# Fitting a nanobody to a NUDIX hydrolase

How does a small antibody hold a surface that mixes grease with charge? This site on a NUDIX hydrolase from a Methanomicrobiales archaeon sets tryptophans, a tyrosine and a leucine beside a glutamate and an arginine. A binder has to cover the nonpolar parts without leaving the charged ones buried and unpaired.

The target sequence: MIPGEVPMIPAARSRPVEYEARNILASGGYHASRFSGLCSPVNVVGFNTRDLLLVQVRRARKPPGSITEINARFRTDLDSLRKIGGPRYCRKELWLYNLQEGWRSFEVFPGGVMELPEPRTGGRWP

The starting nanobody: QVQLVESGGGLVQAEGSLRLSCLVSGDIPGITDAGWYRQAPGKQREFVARINWDDDTLYADSVRGRFTISKDNSKKTLYLQMGSLQPEDTAVYYCRLFNSPKYWGQGTQVTVSS

Folding the sequences together gives this model.
């Protein structure tokens, strides 16, 4: 493979949830790109004049109930994201998609997560 | 920059059918996560149906089995096929895109007579 080239993948077989997250950030005025590294804790990177966002994107079949449940279910993934260093304006986020609730987004801290009150995705759906 | 226009409503007799359309215009790559809501007179707006980029669907219990949501990205149009309509389905129907800031259109009136 030539360095820097992305293999051609049929649109129906790519990782649509990561593409959707990237598109949401782009519609919100971020310069956004998918991070295609194998086993990377970051799936989408977005930046604007104020923020650098490192976004981990996950799909859940059933809605997670509590913050405690989210920390337990995604502990390994969250810990990997926490290990990435960055400048002070770097923010680490977890975006969870579920059909019943839509997107939920969380800021990720060394000791936990905090749900964002106005997620860039337009909030949870009934 | 994105506009939603609902159409296809009207007056129909009970047990009849209607197909609603929601034309999406503006600078978007397509309809990926979208749905329908409705509001009957004197009631709060309620969820009807949702479809995402994988064509997974979700329906309110009151419409499951009677309504079918679909999308056609070649026409940038979201559809709601409504069958076995009952007077309780009378409402203004609204479409919505979930991958952009919250926005409600004007809606399209559906009236089901007994």

All structures and outcomes here are computed, so binding is predicted rather than measured. Nanobody residues are numbered sequentially, without an antibody scheme. Each mutant is compared with the parent sequence, the best design so far, and every swap is in the binder.

## CDR2 and the surface around the target's Y97 and L99

What does N52W+D54Q do, given that N52 hydrogen-bonds to the target's Y97 and D54 forms a salt bridge with its R59? It is expected to reduce affinity, and no reliable complex emerges. Tryptophan may be too bulky here, and glutamine gives up the charge that complements arginine.

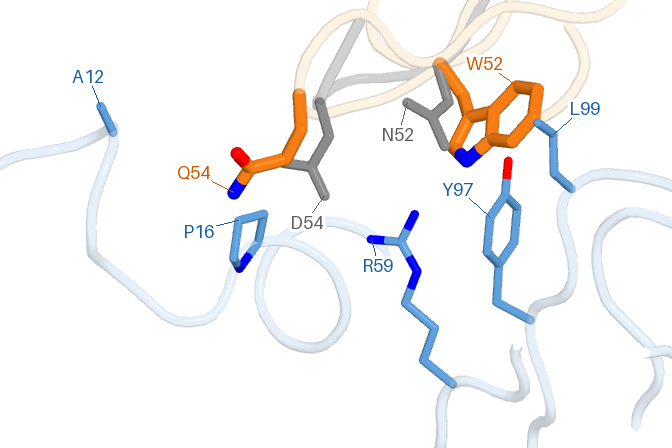
N52W+D54Q overlaid on the parent's pose near the target's R59, Y97 and L99, with old side chains gray, new ones orange and target residues blue. Dashes in these pictures mark polar contacts in a single prediction; the description keeps to bonds found in a majority of the models.

In CDR1, D33 also hydrogen-bonds to the target's Y97, while R50 bonds to the target's L99 backbone and rests against its W125. How does D33E+R50P fare? Predicted affinity falls, with no convincing pose. Proline cannot donate arginine's hydrogen bond, a plausible cause.

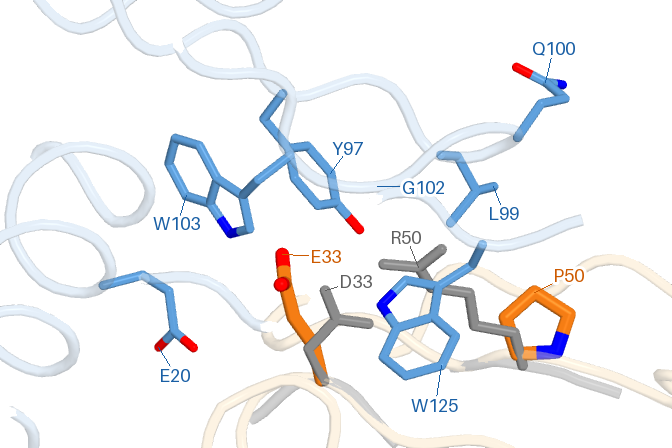
D33E+R50P on the parent's pose, beside the target's Y97, L99 and W125.

What about R50G+N99M, which changes that arginine and a CDR3 asparagine grazing the target's E20? This is also expected to reduce affinity. The placement is uncertain, but glycine would leave a gap where arginine reaches across the interface.

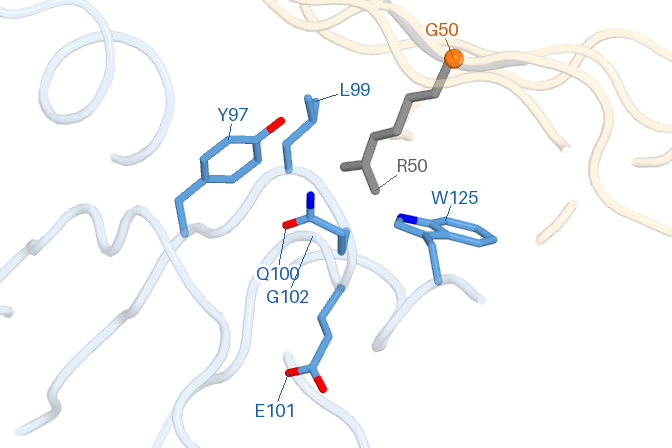
R50G on the parent's pose, near the target's L99 and W125.

Both R50 and CDR3's F98 lie against the target's W125, so what follows from R50Y+F98W? Weaker binding is predicted, without a dependable structure. Aromatic rings can pack well on tryptophan, but these two may crowd each other.

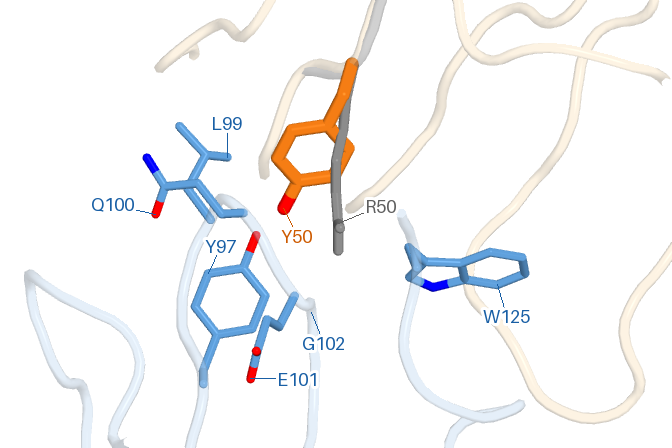
R50Y on the parent's pose, with the target's L99 and W125.

And R50Y+L58T+R96N, where L58 covers the target's L99 and Q100 and R96 has no lasting partner? The expected affinity drops, and the binding mode is unresolved. Tyrosine may mimic arginine poorly, while threonine offers less nonpolar surface than leucine.

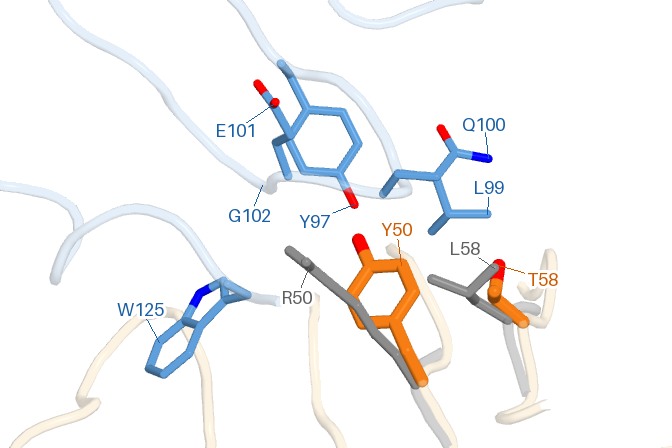
R50Y+L58T on the parent's pose, near the target's L99, Q100 and W125.

How does R50F+N52D do, replacing hydrogen-bond partners of the target's L99 backbone and Y97? It is expected to reduce affinity and cannot be placed with confidence. Phenylalanine has no donor to offer that backbone, which may be the trouble.

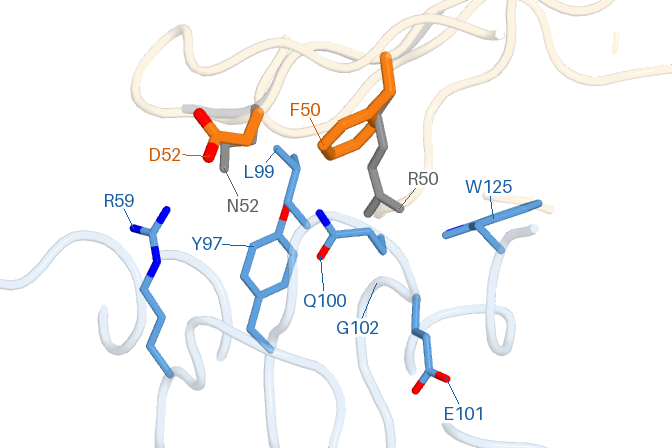
R50F+N52D on the parent's pose, facing the target's R59, Y97 and L99.

## The patch around the target's V17 and R59

Next to N52 and its bond to the target's Y97, W53 nestles against the target's P16, V17, E20, Y97 and W103. What comes of N52D+W53F? It is expected to enhance affinity and becomes the parent sequence. F53 touches the same residues, D52 forms a salt bridge with R59, and D54 now packs against P16 and R59. The smaller ring may let the loop settle closer, or the added charge may help.

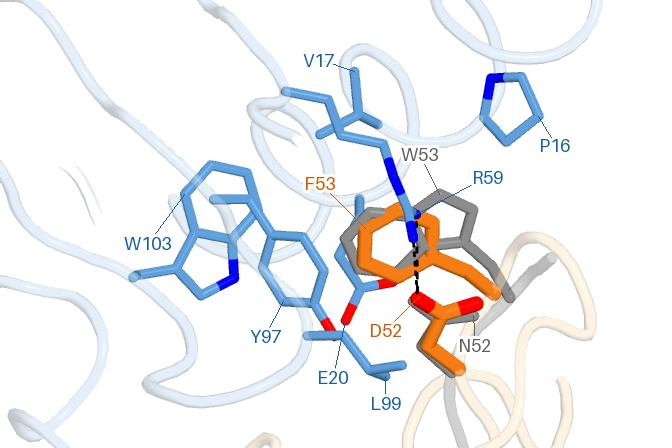
N52D+W53F among the target's P16, V17, R59, Y97 and W103.

In this parent, R50 bonds to the target's Y97 and L99 backbone and touches its W125, while F53 covers the V17 patch. What does R50K+F53W do? A large loss of affinity is predicted, with no trustworthy pose. Restoring the larger ring may undo the fit, though the lysine could contribute.

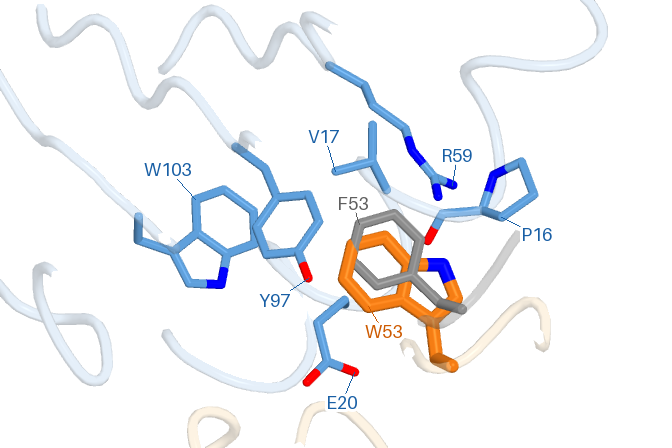
F53W beside the target's P16, V17, Y97 and W103.

D33 and R50 both hydrogen-bond to the target's Y97, so where does D33I+R50G lead? It is expected to reduce affinity sharply, and no clear complex forms. Neither new side chain can hydrogen-bond, probably leaving the tyrosine short of partners.

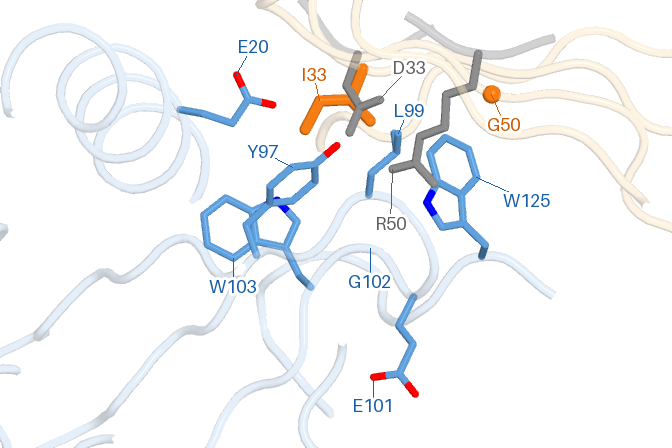
D33I+R50G near the target's Y97, L99 and W125.

What about R50K+F53W+F98H, which alters the V17 patch and two residues touching the target's W125? Predicted affinity is far lower, again without a settled pose. The result resembles R50K+F53W, so it says little about histidine.

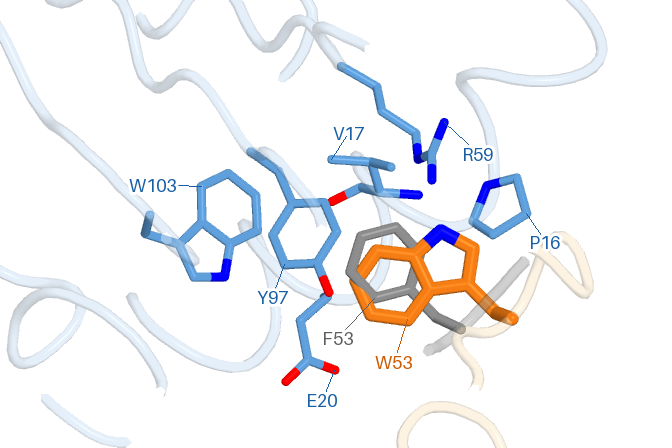
F53W with the target's V17, E20, Y97 and W103.

## From the target's R59 to its W125

P29 has no stable contact, R50 links the target's Y97, L99 and W125, and D52 pairs with its R59. How does P29S+R50K+D52N fare? It is expected to enhance affinity and is carried forward. K50 keeps the L99 backbone bond, N52 regains its bond to Y97, and S29 brushes the target's N23 and S27. The binder's T32 switches its hydrogen bond from E20 to the target's W103, which F53 no longer touches. Removing proline may let CDR1 adjust; in any case, lysine is tolerated and D52's salt bridge is dispensable.

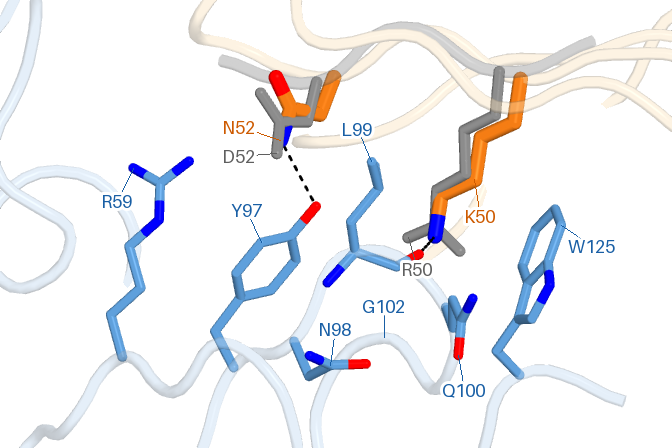
R50K+D52N near the target's R59, Y97, L99 and W125.

With K50 bonded to the target's L99 backbone and D56 paired with its R59, what does K50R+D56E bring? The model expects enhanced affinity, making this the parent sequence. R50 bonds to the backbones of both L99 and Q100, although the binder's Y37 loses touch with W125. E56 keeps the salt bridge, perhaps reaching it more comfortably with its extra carbon.

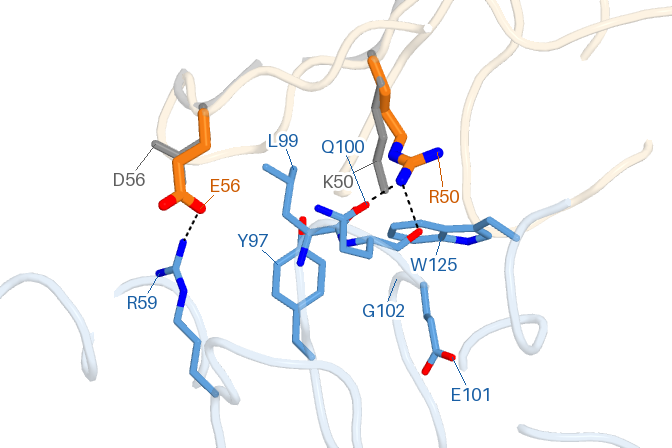
K50R+D56E alongside the target's R59, L99 and Q100.

What happens with R50K+F98H, when R50 holds those two backbone sites and both residues lean on the target's W125? This is expected to enhance affinity, and both swaps stay. The pose shifts: K50 bonds to the backbones of L99 and W125, and H98 bonds to the target's T121 backbone while still touching W125. Framework residues Y37 and F47 meet the target's W125 and P126. Histidine keeps a flat ring while adding a polar group, which probably helps secure this loop.

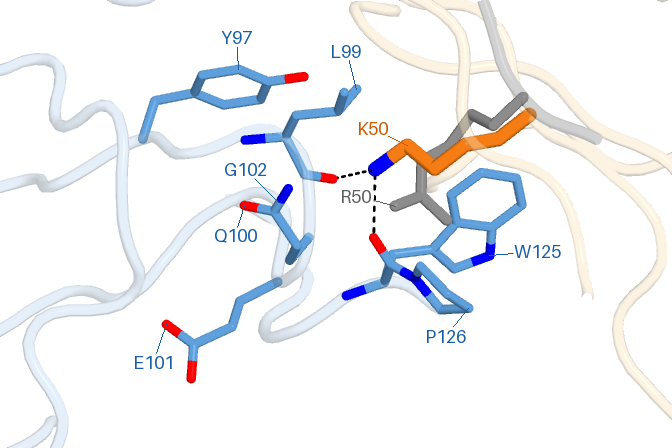
R50K beside the target's L99, W125 and P126.

## CDR1 and the rim of the interface

The binder's I31 only grazes the target's E20, and its L97 only grazes W125. What does I31T+L97P do? It is expected to reduce affinity greatly. T31 still brushes E20 and P97 has no steady contact, but the binder moves, losing F47's contact with P126 and K50's bond to W125. Proline may distort the backbone next to H98.

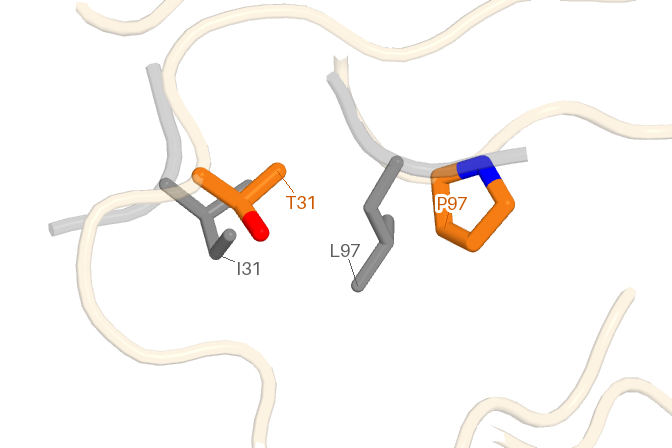
I31T+L97P, with no target residue close enough to draw.

S29 and A34 lightly touch the target's S27 and W125, respectively, so how does S29H+A34Y compare? Predicted affinity is about the same, and the parent sequence stays. Both larger side chains remain marginal contacts, apparently adding little buried surface.

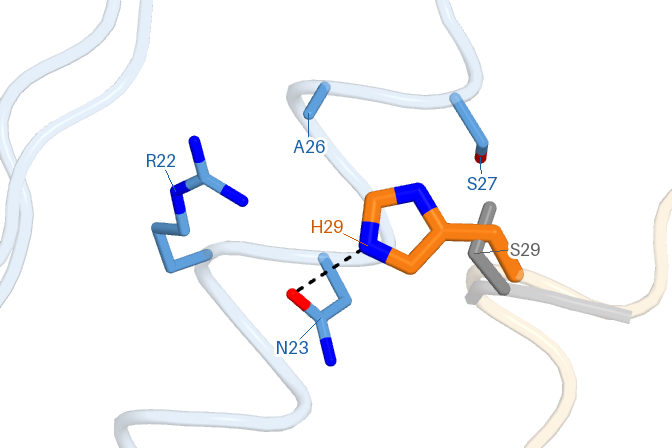
S29H near the target's N23 and S27.

And S29W+L97N, at positions skimming the target's S27 and W125? Expected affinity goes down. W29 bonds to the target's E20 and packs along its N23, I24 and S27, while N97 has no steady partner. The pose shifts, separating T32 from W103 and F47 from P126. Those losses may outweigh the new contacts.

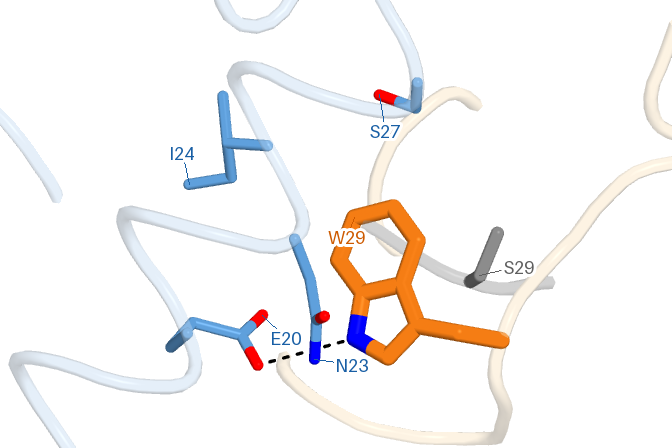
S29W against the target's E20, N23, I24 and S27.

What about S29N+D33E, with S29 brushing the target's S27 and D33 bonded to its Y97 and touching W125? A steep reduction in affinity is expected. N29 makes no lasting contact and E33 keeps aspartate's partners, but the binder shifts, losing T32's packing on W103 and K50's on P126. The longer acid may nudge it aside, though the contacts hardly explain so large a drop.

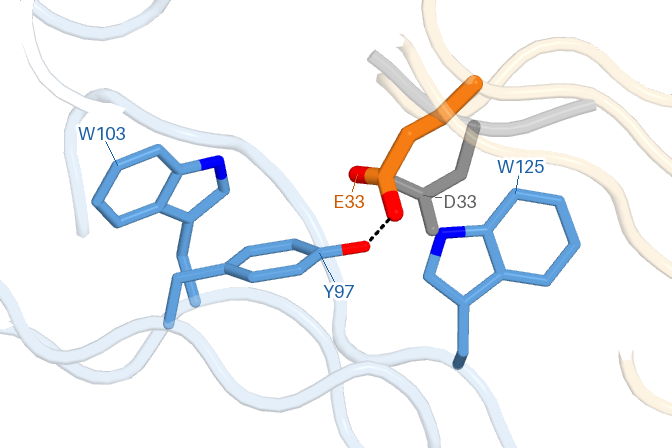
D33E with the target's Y97, W103 and W125.

T32 bonds to the target's W103, K50 holds its L99 and W125 backbones, and F53 covers V17 and Y97. How does T32N+K50V+F53N fare? It is expected to reduce affinity severely, with no credible pose. Valine cannot make lysine's bonds, and asparagine at 53 likely covers the nonpolar patch poorly.

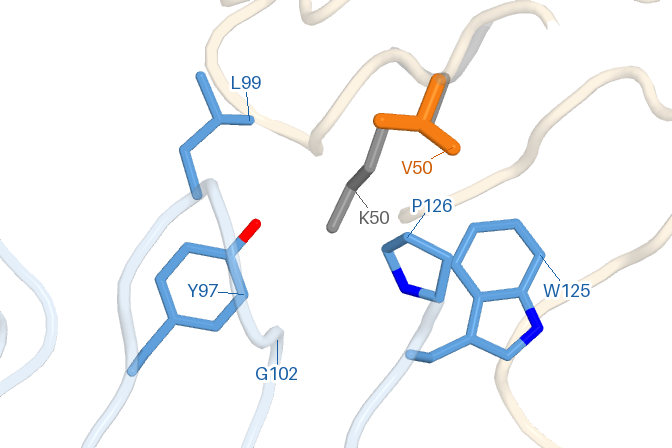
K50V on the parent's pose, near the target's L99, W125 and P126.

## What this target wants

The best design carries P29S+R50K+W53F+D56E+F98H. Its modelled interface is confident, and its predicted affinity is far higher than the start's.

Its sequence: QVQLVESGGGLVQAEGSLRLSCLVSGDISGITDAGWYRQAPGKQREFVAKINFDDETLYADSVRGRFTISKDNSKKTLYLQMGSLQPEDTAVYYCRLHNSPKYWGQGTQVTVSS

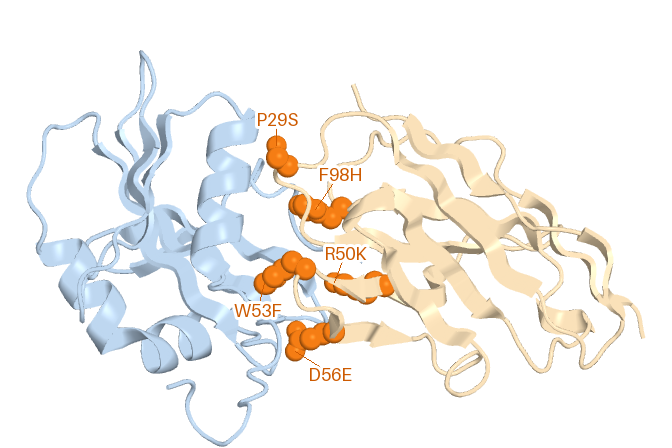
The final complex, with the target pale blue, the binder pale orange and side chains that differ from the start as orange spheres.

No swap is tested alone, so these preferences are inferences. The predictions favor a long, positive hydrogen-bond donor at binder position 50, lysine or arginine, reaching the target's L99 backbone. They favor phenylalanine at 53 over the target's V17 and Y97, with acids at 54 and 56 facing its R59.

Compact polar side chains suit the center: the binder's D33 and N52 bond to the target's Y97, and T32 to its W103. On the flanks, the binder's L58 covers the target's L99, while H98, Y37 and F47 enclose its W125 and P126.

The predictions argue against uncharged residues at binder position 50, replacing D33, and disturbing L97. Extra bulk at 29 brings no predicted gain, even when it adds contacts.